# Reshaping a nanobody against a DUF86 protein

The surface this binder covers is formed by two mostly helical stretches of a DUF86 domain-containing protein from Ferrimicrobium acidiphilum. Hydrophobic side chains lie there among charged ones and exposed backbone groups. The binder is a nanobody of 113 residues.

Target sequence: MTQHSDLLYLTYIDEAAKGIEDTVIKQGRSSLNDALIRDATMYRLQTLAESSQRLSAAFREEHADIPWRQLAGFRNQLAHGYLDVDLDIVWSIIEHDLPVLVERVRTELTLQKEHTVTEGDGPTLKQ

Starting nanobody: EVQLVESGGGVVQPGGSLRLSCVASRITSRIKLMAWYRQTPGNQRDWLATISSGGTTYYADSVKGRFTVSRDNAKNTVYLQMNSLRPEDTALYYCRDQDTDYWGQGTLVTVSS

Predicted structure:
Amino acid sequence: MTQHSDLLYLTYIDEAAKGIEDTVIKQGRSSLNDALIRDATMYRLQTLAESSQRLSAAFREEHADIPWRQLAGFRNQLAHGYLDVDLDIVWSIIEHDLPVLVERVRTELTLQKEHTVTEGDGPTLKQ
Amino acid sequence: EVQLVESGGGVVQPGGSLRLSCVASRITSRIKLMAWYRQTPGNQRDWLATISSGGTTYYADSVKGRFTVSRDNAKNTVYLQMNSLRPEDTALYYCRDQDTDYWGQGTLVTVSS
């Protein structure tokens, strides 16, 4: 039951996650001691959390095992100033929660690409 | 402080397979994000693969499709299954705890005819 606007926000989540994967996931927790990596990571997490809150209710209900309430709480913490956010909490989200969300997002993006091609909505989208 | 011990390295012919193990001890909680690296003489350690506490995997392009990382959380052990080995895979292989930055001492893999 993915709405057209869900594809946009799923894409934003995926792109933010790739940035975190290429830095923090690859380099480990100590990479967050680098101010440039830390600031970029916090921005990406804010984008990801905000985008997750804009996914349709139908999508969130279909994927109820994702902890949407915890994501909303984290989004609210970031909105109050990410400089006050505990890096232990940030690391826990990146190490534990993010991979689960990203797997579901990437699975759904793959399915929607296949449905778009099947509906004959345009040229072949294989890349 | 976490302590990591790799094992399973050895000599294998090109096209062969090896399975490396990394056992973690001295931990106060379950192992979290764990990674495999390798190093050839005179070079920096190259990242190969990472596995999250929940089992999500990440791979460098150079090994994707040939190497598989997995874990057994009950044993605090991470594995690297290496298939279709090539001479350029010859290296010292390390596991790393991405949470604490501790490294194992490494296990040597030699791919030679």

Residues are numbered sequentially along each chain, not by an antibody scheme. Every structure and outcome here comes from computation rather than experiment. All changes are to the binder, and each candidate is compared with the parent sequence, the best design up to that point.

## Candidate 1

Q: In CDR2, T50 rests against target I25, and Y58 against target E21 and I25. What does T50I + Y58R do?

A: It is predicted to be very harmful, and no reliable pose emerges. Losing the threonine hydroxyl or the aromatic cover over target I25 could be responsible.

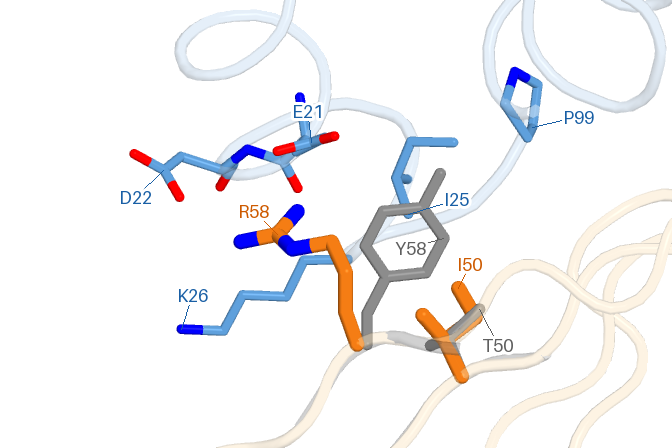
T50I + Y58R on the parent's pose near target E21, I25 and K26, with old side chains gray, new ones orange and target residues blue. The close-ups each come from a single predicted structure, whose polar contacts are dashed; the description keeps to bonds found in a majority of the models.

## Candidate 2

Q: CDR2 residues S52 and T56 both touch target P99, and T56 hydrogen-bonds to target E103. How does S52I + T56S fare?

A: It scores far below the parent, with no dependable placement. Isoleucine may crowd the proline, while serine lacks a methyl group that may help threonine fit.

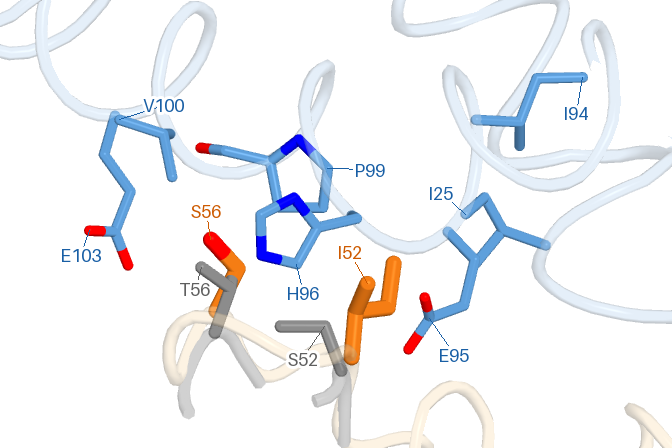
S52I + T56S on the parent's pose near target P99 and E103.

## Candidate 3

Q: In CDR1, K32 touches target E95, while L33 contacts target I25, W91 and E95 and bonds to E95 through its backbone. R96 in CDR3 hydrogen-bonds to the target Q27 backbone. What follows from K32F + L33Y + R96Y?

A: The combination is predicted to destabilize the complex severely, leaving its geometry uncertain. The rings may fit poorly, and removing positive charges beside an acidic surface may add to the cost.

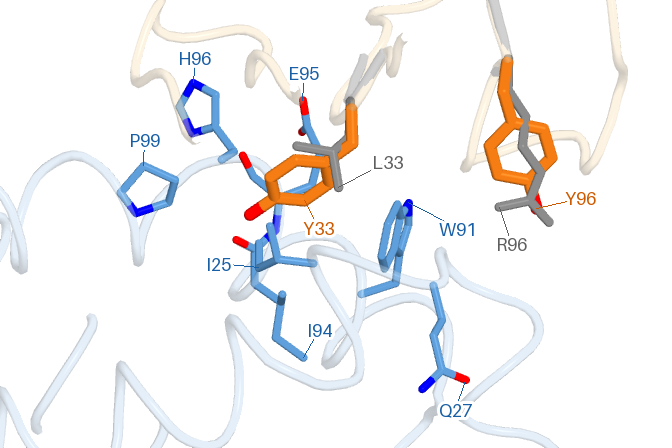
L33Y + R96Y on the parent's pose near target I25, Q27, W91 and E95.

## Candidate 4

Q: In CDR3, D99 forms a salt bridge with target R29 and both packs against and hydrogen-bonds to target W91. D101 hydrogen-bonds to target S30. What about D99Q + D101E?

A: This pair is predicted to be helpful and becomes the parent sequence. Q99 keeps only the packing against target W91, E101 retains the bond to target S30, and binder L33 loses its packing against target E95. The contacts do not explain the gain, but the salt bridge appears dispensable.

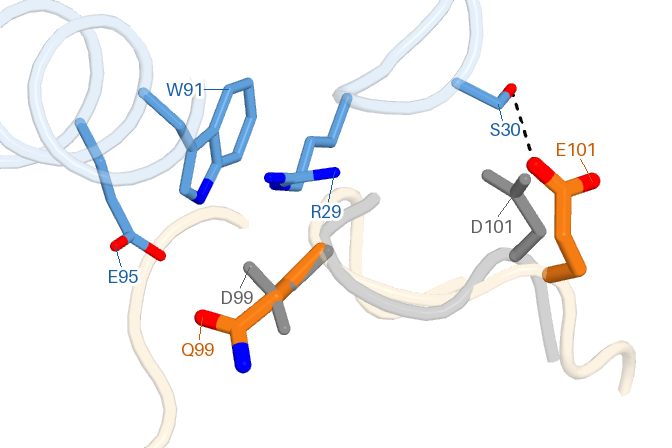
D99Q + D101E near target R29, S30 and W91.

## Candidate 5

Q: K32 now touches target E95 and H96, hydrogen-bonding to the latter. Y58 covers target E21 and I25, and R96 bonds to the target Q27 backbone. How does K32D + Y58N + R96L compare?

A: It scores far below the parent and cannot be placed with confidence. Aspartate may repel target E95, asparagine offers little hydrophobic surface, and a leucine side chain cannot hydrogen-bond. Any of these could matter.

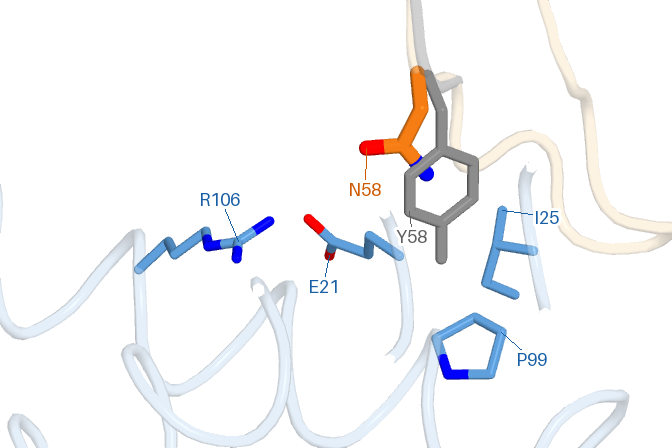
Y58N on the parent's pose near target E21 and I25.

## Candidate 6

Q: S52 sits against target P99, and binder Q99 against target W91. What is the effect of S52D + Q99F?

A: The pair is predicted to be strongly harmful, and the pose becomes unreliable. A charge beside the target's proline may be costly, or the site by target W91 may not suit a large nonpolar ring.

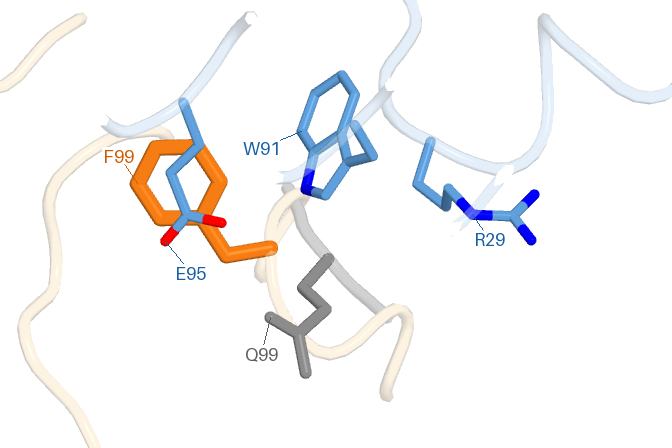
Q99F near target R29, W91 and E95.

## Candidate 7

Q: T56 touches target P99 and bonds to target E103, while Q99 leans on target W91. What happens with T56I + Q99L?

A: A large destabilization is predicted, with no trustworthy binding geometry. Both positions lose their polar groups. Isoleucine cannot reproduce the bond to target E103, and leucine may suit the charged surroundings of target W91 poorly.

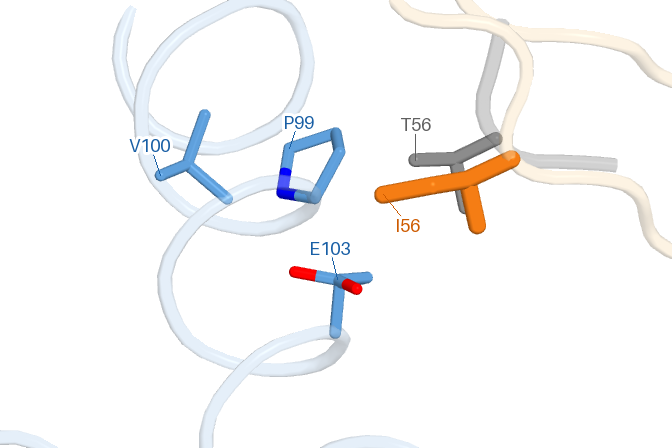
T56I near target P99, V100 and E103.

## Candidate 8

Q: K32 contacts target E95 and H96. Q98 in CDR3 hydrogen-bonds to the backbone of target I25 and K26, packs against target G28 and W91, and pairs backbone to backbone with target R29. Where does K32R + Q98Y land?

A: It scores far below the parent, without a settled pose. Arginine preserves the charge, so the likelier problem is fitting tyrosine so close to the target backbone.

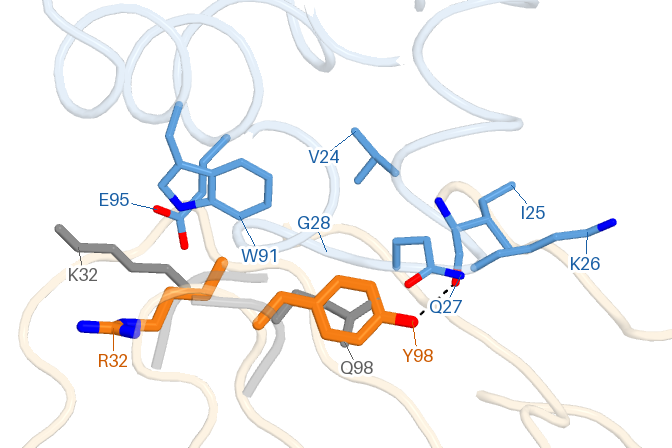
K32R + Q98Y near target I25, K26, G28, W91 and E95.

## Candidate 9

Q: T50 and Y58 both contact target I25, and Y58 also reaches target E21. How does T50Y + Y58M do?

A: It is predicted to be harmful. Y50 touches target I25 and hydrogen-bonds to target E21, while M58 contacts target E21 and R106 but leaves I25. Binder L33 and T56 gain packing against target E95 and E103, respectively. Losing the ring at position 58 may outweigh these additions.

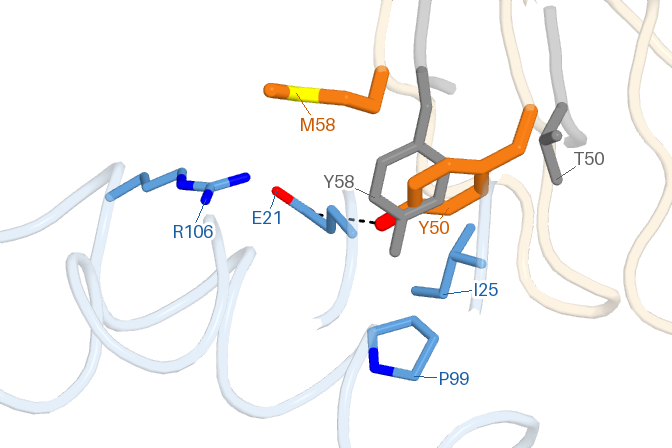
T50Y + Y58M near target E21, I25 and R106.

## Candidate 10

Q: Y58 lies over target E21 and I25, and Q99 touches target W91. What comes of Y58F + Q99T?

A: The pair is predicted to stabilize the complex, and both changes are carried forward. F58 keeps the old contacts and adds target P99. T99 packs against target W91 and hydrogen-bonds to it and to target E95, while binder E101 gains bonds to the backbone of target R29 and S30. Fuller hydrophobic packing and a well-placed hydroxyl could each contribute.

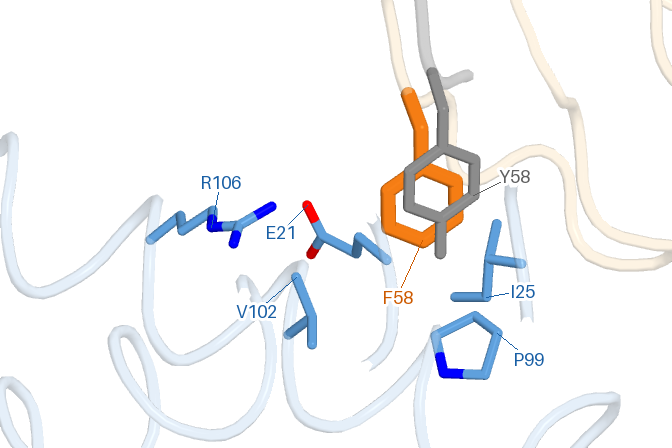
Y58F near target E21, I25 and P99.

## Candidate 11

Q: I31 in CDR1 and T57 in CDR2 make no lasting target contact, and S53 in CDR2 now only grazes target H96. What does I31L + S53G + T57A bring?

A: It scores above the parent and replaces it. L31 brushes target E95 and H96, while G53 and A57 have no steady contacts. Binder L33 regains packing against target E95, and T50 gains a hydrogen bond to the target I25 backbone. The benefit may be indirect, through how the loops settle.

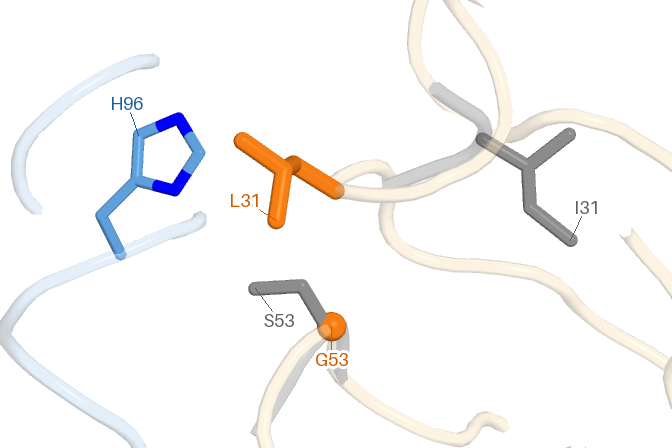
I31L + S53G near target H96, with the earlier binder overlaid on the new pose.

## Candidate 12

Q: K32 now just grazes target E95. Q98 still bonds to the backbone of target I25, K26 and R29 and touches target G28 and W91. What is the result of K32R + Q98L?

A: It is predicted to be harmless but no improvement, so the parent stays. R32 packs against target E95. L98 loses the bonds to target I25 and K26 but keeps the other contacts, so packing may compensate. Since K32R is tolerated here, tyrosine at 98 looks responsible for the result of candidate 8.

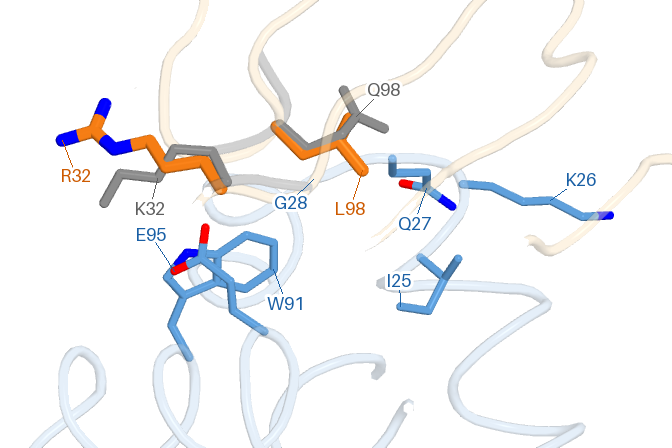
K32R + Q98L near target I25, K26, G28, W91 and E95.

## Candidate 13

Q: L31 lightly touches target E95 and H96, and Q98 bonds to the target backbone beside G28 and W91. How does L31Q + Q98E fare?

A: This candidate scores below the parent. Q31 remains peripheral. E98 keeps the packing and the backbone pairing with target R29 but loses the bonds to target I25 and K26, and binder T50 loses its bond to target I25. Unlike leucine, glutamate probably brings an unsatisfied charge near backbone carbonyls.

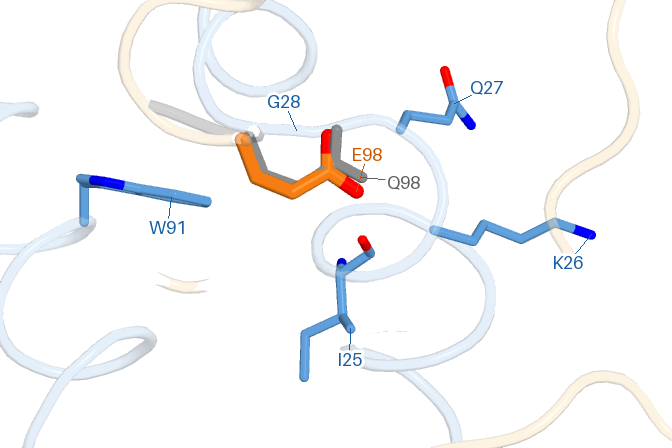
Q98E near target I25, K26, G28 and W91.

## Candidate 14

Q: L31 skims target E95 and H96, S52 and T56 meet target P99, and T56 bonds to target E103. What does L31N + S52T + T56G do?

A: It is predicted to destabilize the complex greatly. N31 and T52 keep their predecessors' contacts, but G56 makes no stable contact. Losing threonine's packing and hydrogen bond is the most visible explanation, though the other changes may contribute.

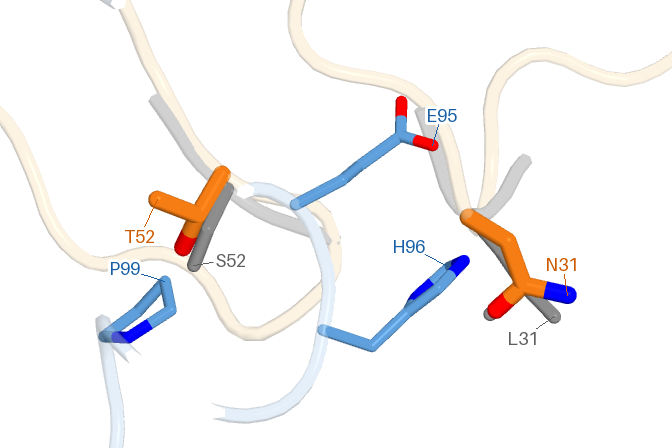
L31N + S52T near target E95, H96 and P99.

## Candidate 15

Q: L33 rests against target W91 and E95, with its backbone bonded to E95, and R96 bonds to the target Q27 backbone. What about L33R + R96Q?

A: The prediction is very harmful, with no convincing pose. Arginine may be too long and polar for leucine's place, and glutamine may be too short to reach target Q27.

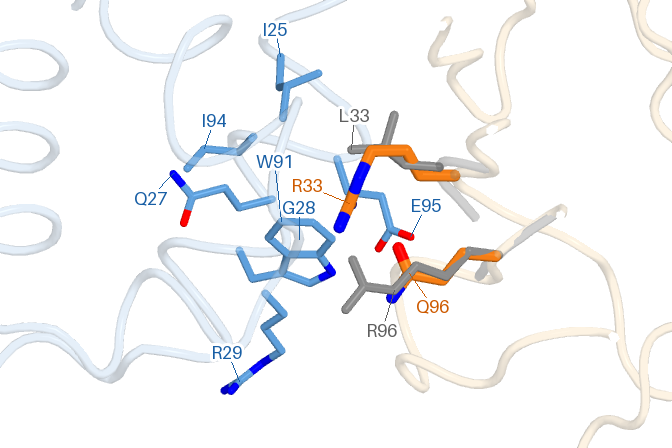
L33R + R96Q on the parent's pose near target Q27, W91 and E95.

## Candidate 16

Q: L31 sits at the edge of target E95 and H96, while T50 touches target I25 and hydrogen-bonds to its backbone. How does L31D + T50M compare?

A: It scores far below the parent, and its placement is uncertain. Aspartate may repel target E95, and methionine, like isoleucine earlier, lacks a hydroxyl for hydrogen bonding.

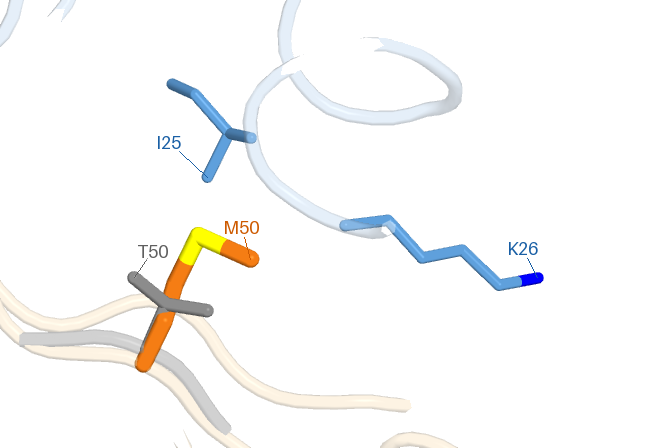
T50M on the parent's pose near target I25 and K26.

## What this target wants from a binder

Candidate 11 is the best design overall. It carries I31L + S53G + T57A + Y58F + D99T + D101E, scores far above the start and has a confidently predicted interface.

Final sequence: EVQLVESGGGVVQPGGSLRLSCVASRITSRLKLMAWYRQTPGNQRDWLATISGGGTAFYADSVKGRFTVSRDNAKNTVYLQMNSLRPEDTALYYCRDQTTEYWGQGTLVTVSS

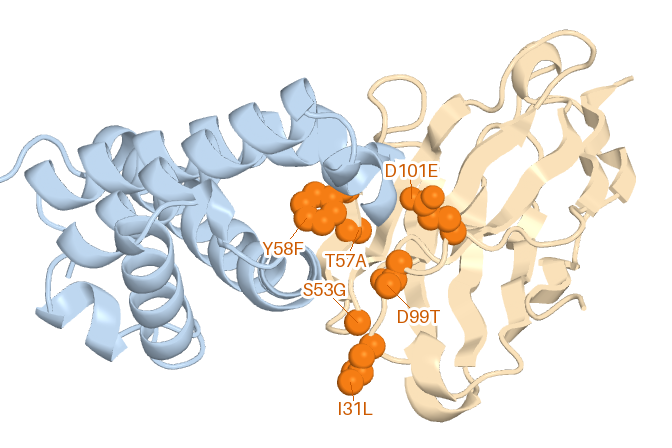
The final complex, with the target pale blue, the binder pale orange and side chains that differ from the start as orange spheres.

Changes always came in groups, so preferences at single positions are inferences. In CDR2, the predictions favor an aromatic F58 over target E21, I25 and P99, with small hydroxyl-bearing residues nearby: T50 at the target I25 backbone, S52 at target P99 and T56 at target E103.

Around target W91 and E95, they favor hydrophobic L33 and small, polar T99. Binder position 98 suits glutamine or, alongside K32R, leucine. R96 and E101 supply hydrogen bonds to the target Q27 backbone and S30. Framework residues Y37 and W47 contact target K26 but were never varied.

The predictions argue against large nonpolar side chains at binder position 99, tyrosine or glutamate at 98, aspartate at 31 or 32, and losing the ring at 58. Every candidate that replaces binder L33, T50, S52, T56 or R96 scores below its parent, so the predictions favor keeping them.